# Shaping a minibinder against a STAS/SEC14 domain

An arginine projects from a helix of the target, a STAS/SEC14 domain-containing protein from the Terrabacteria group, and meets both helices of a 71-residue minibinder. All structures and binding outcomes described here come from computation, and none has been measured.

Target sequence: MIVKSPGGSIFPYHYKGGEIHCLKYGSFHSNSESLFSLMKAEEAFILGQPRRLAIWVDFYETQLTREVMLEFAANLTRLQSHIRKLAIVGNYGNIHRLHRYLRKQDPLFMMPIQYYGDPEEAKTWLVTG

Starting binder: LEKEIKDLKDAIQYYEEIQDDIIDVIDDLRNGLSEDPRKDRKYLRHLFVELPSTYIRIQRSIRIVKRKINQ

Predicted structure:
Amino acid sequence: MIVKSPGGSIFPYHYKGGEIHCLKYGSFHSNSESLFSLMKAEEAFILGQPRRLAIWVDFYETQLTREVMLEFAANLTRLQSHIRKLAIVGNYGNIHRLHRYLRKQDPLFMMPIQYYGDPEEAKTWLVTG
Amino acid sequence: LEKEIKDLKDAIQYYEEIQDDIIDVIDDLRNGLSEDPRKDRKYLRHLFVELPSTYIRIQRSIRIVKRKINQ
């Protein structure tokens, strides 16, 4: 059964024989209020799923202030038992800043996290063992 | 006016966060605490490019607030 997530992503998204959930957190620029509302809605959606998900997160064109990174880290902590693999995609500055932030906050999430500039590399990793 | 002042405060806050990141990365590199010094040095170069753009954003926001006050 195919549905749309709160962010408008087709769920499940099929890629090369695997299933991915796509979190569209990109293109918010400095609009953190809208991003936080979407994060809460997607959190509820993910927690309602009966299985652990391979998740792709887009942060292209979204300003990663400390407030945004703090909220995302808290969101991940609540979701981590429902995440099998997490790929974070964005421009170099964003993904490196977030990588440093998450490592300093909690280096031992329950799931592997990888950072990519190229969405195709991220999706390939998510569907491979 | 309230929106324009908030936009200015947000721009200043982000500028300060970039400055703090620069200091943090320099401290990690100097103290041998960097997990990947090559990537941290590349990130530092990125931050030095970003800092002037955040300053320009603040200056634009100041002009907008000044214009609103004079209406």

That arginine is the target's Arg100, part of a basic surface with Arg66, Arg97, Arg103 and Lys104. Each candidate below carries mutations in the binder and is compared with the incumbent, the best design so far.

## The first helix and its neighbors

The first candidate combines Glu17→Asp with Lys42→Arg, and the modelled interface deteriorates. Glu17 lies against target Thr65 and Arg66, hydrogen-bonds to the Arg66 backbone and pairs with Arg97. Aspartate keeps the charge but only grazes these residues, probably because it is one carbon shorter. Arg42 also loses most of the lysine's contact with target Tyr92, so either mutation may contribute.

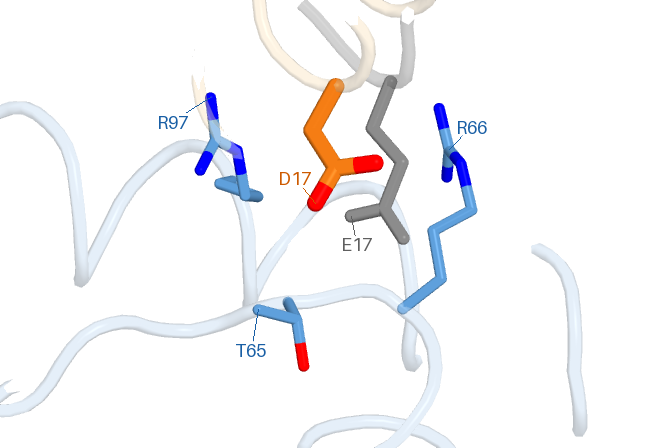
Glu17→Asp beside target Thr65, Arg66 and Arg97, with the old side chain gray, the new one orange and target residues blue. Throughout, dashed lines are the polar contacts of just the one model drawn; the text goes by what most predictions agree on, which may be fewer bonds.

Asp24→Tyr with Glu35→Ser is predicted to destabilize the complex severely. Asp24 forms salt bridges with target Arg100 and Lys104, and Glu35, in the binder's loop, forms one with Arg103. The candidate cannot be placed reliably, plausibly because it withdraws two negative charges from a positive surface.

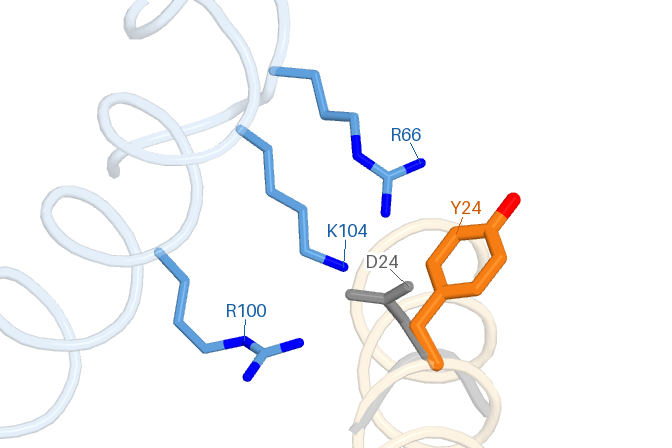
Asp24→Tyr, overlaid on the incumbent's pose, near target Arg66, Arg100 and Lys104.

With Tyr14→Asn and Val25→Trp, predicted affinity is far lower. Tyr14 rests on target Gln63 and Thr65, and Val25 on Arg100. No dependable binding geometry emerges, so lost ring packing and crowding by tryptophan are only possible explanations.

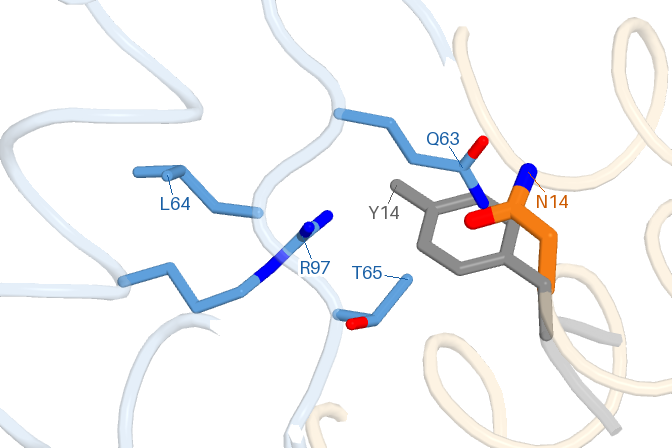
Tyr14→Asn with target Gln63, Leu64, Thr65 and Arg97.

Tyr14→Gln plus Asp24→Glu leaves predicted affinity essentially unchanged, and the starting design remains the incumbent. Gln14 hardly reaches target Gln63, while Glu24 keeps both salt bridges and adds packing against target Lys104. That gain may offset the missing ring and the contacts lost elsewhere with target Arg66 and Tyr92.

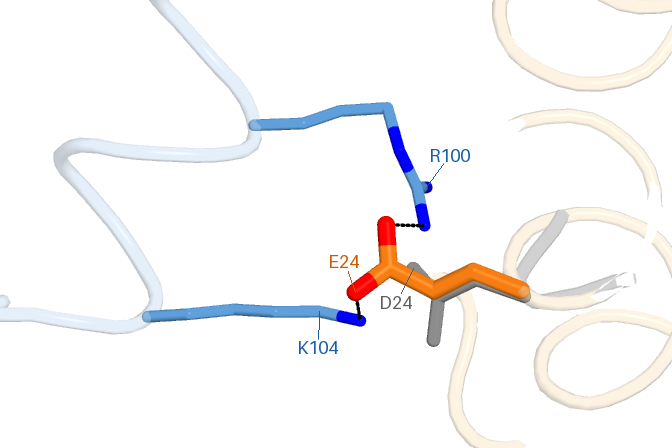
Asp24→Glu beside target Arg100 and Lys104.

Asp21→Glu and Ile56→Phe together improve the modelled interface, and both are carried forward. The longer acid at position 21 switches from target Arg66 and Arg97 to Arg100. Arg97 loses its salt bridge to binder Glu17 but gains one to Glu50, along with a hydrogen bond to Tyr43. This rearrangement may explain the gain, although position 56, which has no consistent target contact, could act indirectly.

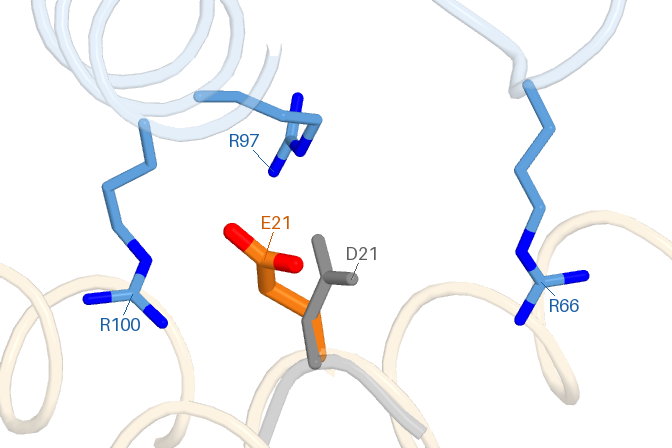
Asp21→Glu among target Arg66, Arg97 and Arg100.

## The target's Gln63 loop and Arg100 helix

The pair Tyr14→Ile and Leu47→Met is computed to be strongly unfavorable. In this incumbent, Tyr14 covers target Gln63 and Thr65 and hydrogen-bonds to Arg97. Isoleucine retains only Gln63, suggesting that a branched side chain cannot span the loop as a ring does. Met47 gives up a marginal contact with Arg97, and binder Arg57 loses its hydrogen bond to Gln63.

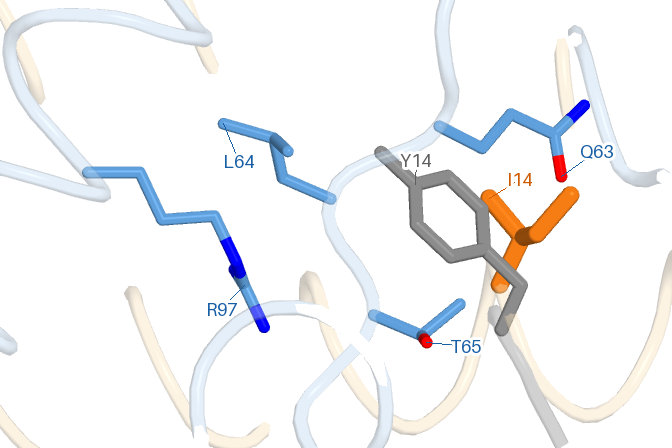
Tyr14→Ile beside target Gln63, Leu64, Thr65 and Arg97.

Tyr14→Phe with Lys39→Ala gives higher predicted affinity and becomes the incumbent. Phenylalanine preserves the packing against target Gln63 and Thr65, so tyrosine's hydrogen bond to Arg97 appears dispensable. Ala39 trades the lysine's contact with target His96 for a light touch on Tyr92. These contacts do not explain the gain, and neither mutation can be credited alone.

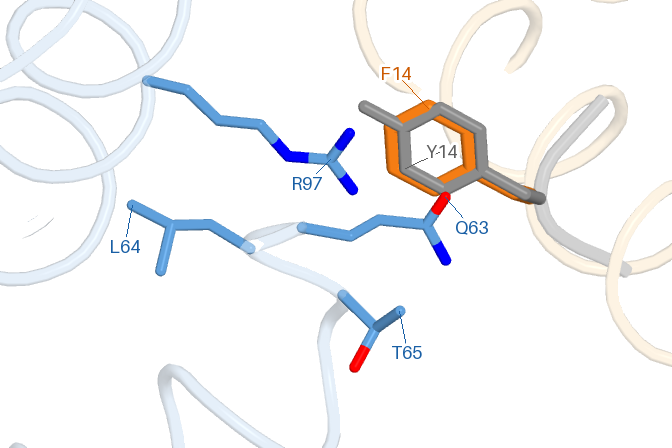
Tyr14→Phe near target Gln63, Leu64, Thr65 and Arg97.

Combining Phe14→Thr with Asp40→Ala makes the modelled interface deteriorate sharply. Threonine offers a hydrogen bond to target Gln63 in place of the ring's broad surface. Alanine removes the salt bridge from position 40 to target Arg100. The new bond seems poor compensation for losing both packing and charge pairing.

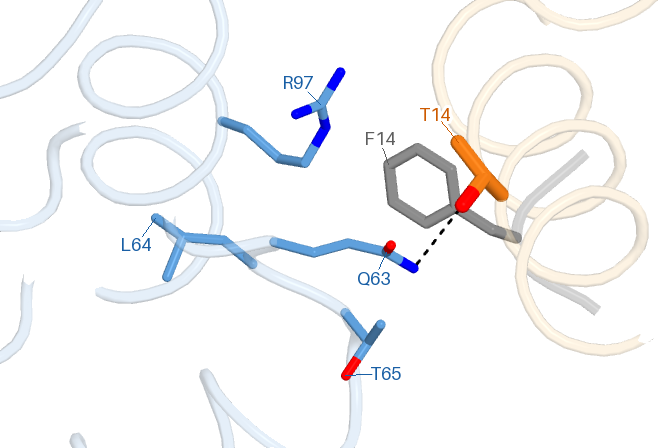
Phe14→Thr with target Gln63, Leu64, Thr65 and Arg97.

The candidate bearing Asp24→Thr and Val25→Gln is far inferior by the score. Gln25 stays against target Arg100 and adds a hydrogen bond, but neutral Thr24 cannot maintain the salt bridges to Arg100 and Lys104. Binder Asp28 also loses its pairing with Lys104. Polarity alone may be no substitute for charge here.

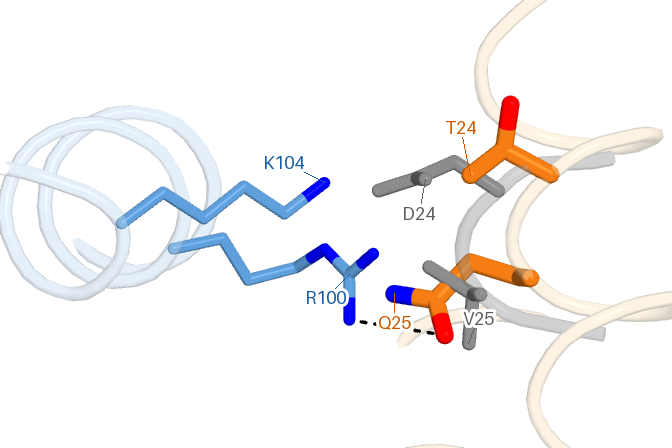
Asp24→Thr and Val25→Gln beside target Arg100 and Lys104.

Asp28→Tyr together with Tyr43→Ser is predicted to destabilize the complex greatly. Asp28 bridges target Arg100 and Lys104, while Tyr43 lies across His96, Arg97 and Arg100. The candidate's placement is uncertain, as might be expected when a charge and a central ring disappear together.

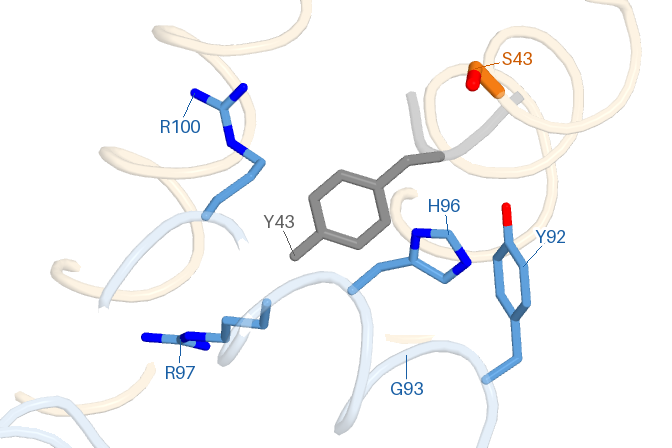
Tyr43→Ser, superimposed on the incumbent's pose, with target Tyr92, Gly93, His96, Arg97 and Arg100.

With Lys3→Glu and Phe14→Gln, predicted affinity is lower. Position 3 makes no lasting target contact in either form. Gln14 keeps target Gln63 but loses Thr65, and binder Arg57 no longer bonds to Gln63. The missing ring is a likely cause, although glutamine is tolerated in the earlier candidate with Glu24.

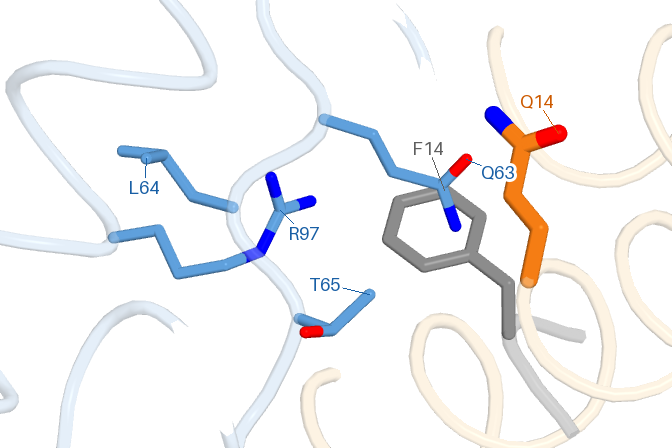
Phe14→Gln near target Gln63, Leu64, Thr65 and Arg97.

## Around target Arg66 and Gly93

Asp20→Glu with His46→Met is computed to be roughly neutral, so neither is kept. Glu20 turns a glancing contact with target Arg66 into packing and a salt bridge. Met46 retains target Tyr92 but leaves Gly93, which binder Tyr43 picks up. The gains and losses may simply balance.

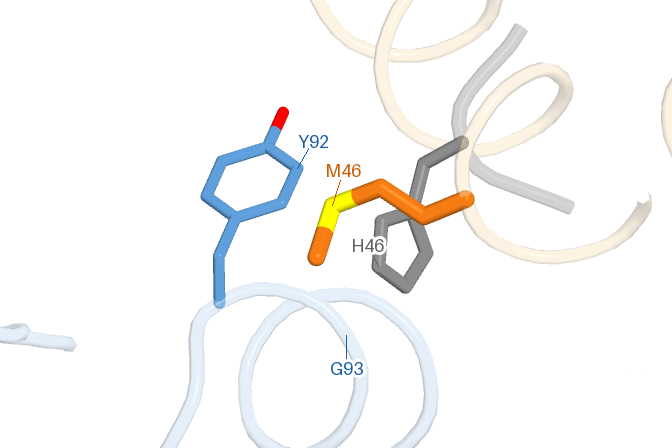
His46→Met beside target Tyr92 and Gly93.

Under Glu17→Asp and Asp28→Thr, the modelled interface deteriorates drastically. The first mutation shortens the side chain that reaches the backbone of target Arg66, and the second removes a charged partner of Arg100 and Lys104. Both could matter, but the pose is too uncertain to reveal new contacts.

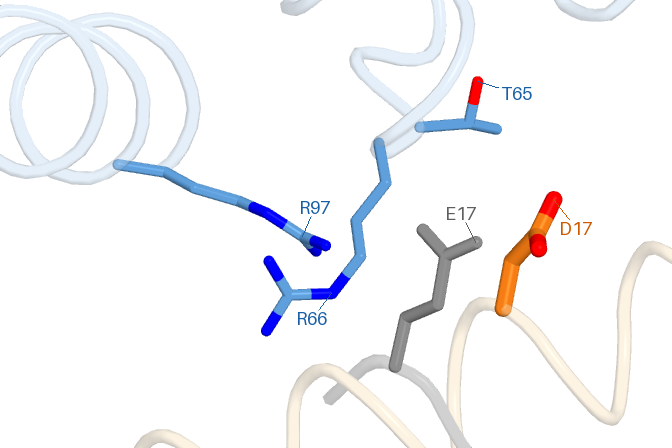
Glu17→Asp, overlaid on the incumbent's pose, near target Thr65, Arg66 and Arg97.

Glu17→Tyr plus Glu21→Trp is computed to be highly unfavorable. The glutamates engage target Arg66 and Arg100, respectively. Their replacements are bulky and uncharged, which may be why no convincing bound arrangement is found.

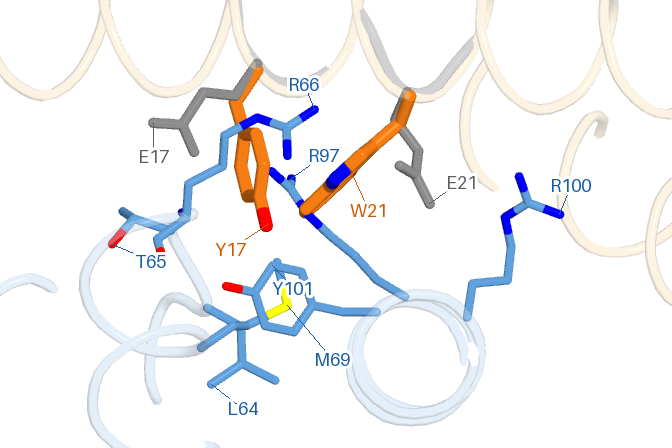
Glu17→Tyr and Glu21→Trp, laid onto the incumbent's pose, with target residues including Thr65, Arg66, Arg97 and Arg100.

For Val25→Tyr with Tyr43→Gln, predicted affinity is much lower. Both original residues lean on target Arg100, and Tyr43 also covers His96 and Arg97. The candidate has no trustworthy placement, perhaps because a ring crowds position 25 while glutamine offers too little surface at 43.

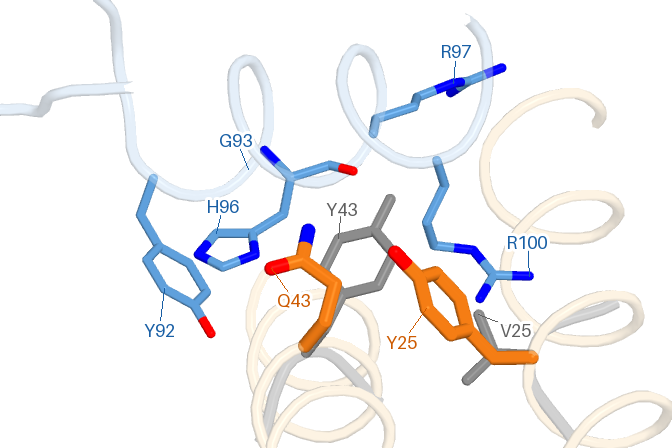
Tyr43→Gln and Val25→Tyr, set on the incumbent's pose, near target Tyr92, Gly93, His96, Arg97 and Arg100.

Tyr43→Phe with His46→Phe is predicted to stabilize the complex, and this candidate becomes the incumbent. Phe43 keeps target His96, Arg97 and Arg100 and adds Gly93, while Phe46 keeps Gly93 and leaves Tyr92. Glycine has no side chain, so nonpolar rings may settle closely against the helix there. Elsewhere, binder Glu21 moves from Arg100 to Arg97, Ala39 gains a backbone hydrogen bond to Tyr92, and Glu17 loses contact with target Thr65.

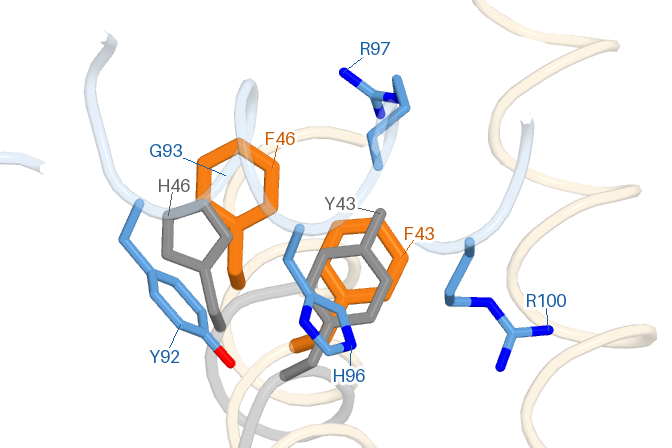
Tyr43→Phe and His46→Phe with target Tyr92, Gly93, His96, Arg97 and Arg100.

Phe43→Tyr paired with Lys66→Glu is inferior by the score. Tyr43 hydrogen-bonds to target Arg97 and, through backbone, to Tyr92, but no longer rests on Gly93. Binder Glu21 swings back to Arg100. Because binder position 66 has no persistent target contact, the hydroxyl is the likelier cause, though an effect of the charge reversal cannot be excluded.

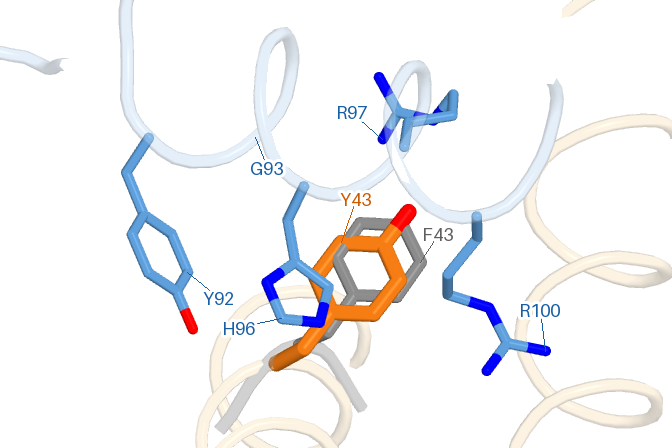
Phe43→Tyr beside target Tyr92, Gly93, His96, Arg97 and Arg100.

## The whole interface

The best design carries Tyr14→Phe, Asp21→Glu, Lys39→Ala, Tyr43→Phe, His46→Phe and Ile56→Phe. Its predicted affinity is far higher than that of the starting binder, and its interface is modelled with confidence.

Final binder: LEKEIKDLKDAIQFYEEIQDEIIDVIDDLRNGLSEDPRADRKFLRFLFVELPSTYFRIQRSIRIVKRKINQ

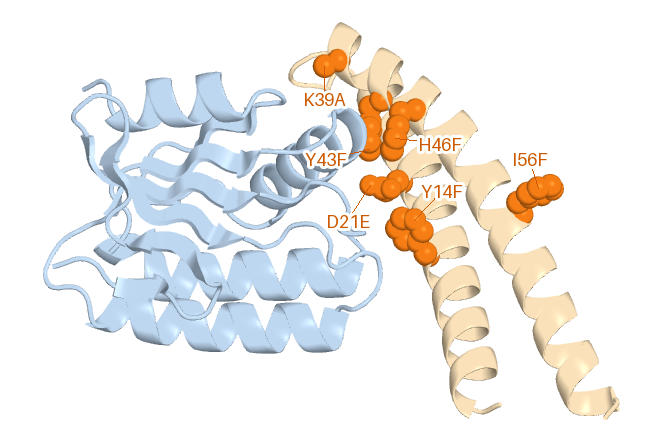
The final complex, with the target pale blue, the binder pale orange and side chains that differ from the start as orange spheres.

The predictions favor an acidic binder face matched to the target's basic surface. Binder Glu17 reaches the backbone of target Arg66, and Asp20 pairs with its charge. Binder Glu21 and Glu50 meet target Arg97, Asp28 and Asp40 meet Arg100, Asp28 also meets Lys104, and Glu35 meets Arg103. An acid also appears preferable at position 24, although it is not among the final design's steady contacts.

The predictions also favor nonpolar rings beside these charges: binder Phe14 against target Gln63 and Thr65, Phe43 across Gly93, His96, Arg97 and Arg100, and Phe46 over Gly93. Compact Val25 appears to suit the space beside Arg100.

They disfavor neutralizing the interface acids, shortening Glu17, enlarging Val25 and, in most combinations tried, removing the ring at position 14 or 43. Because every candidate changes two residues, these preferences are inferences from the overall pattern.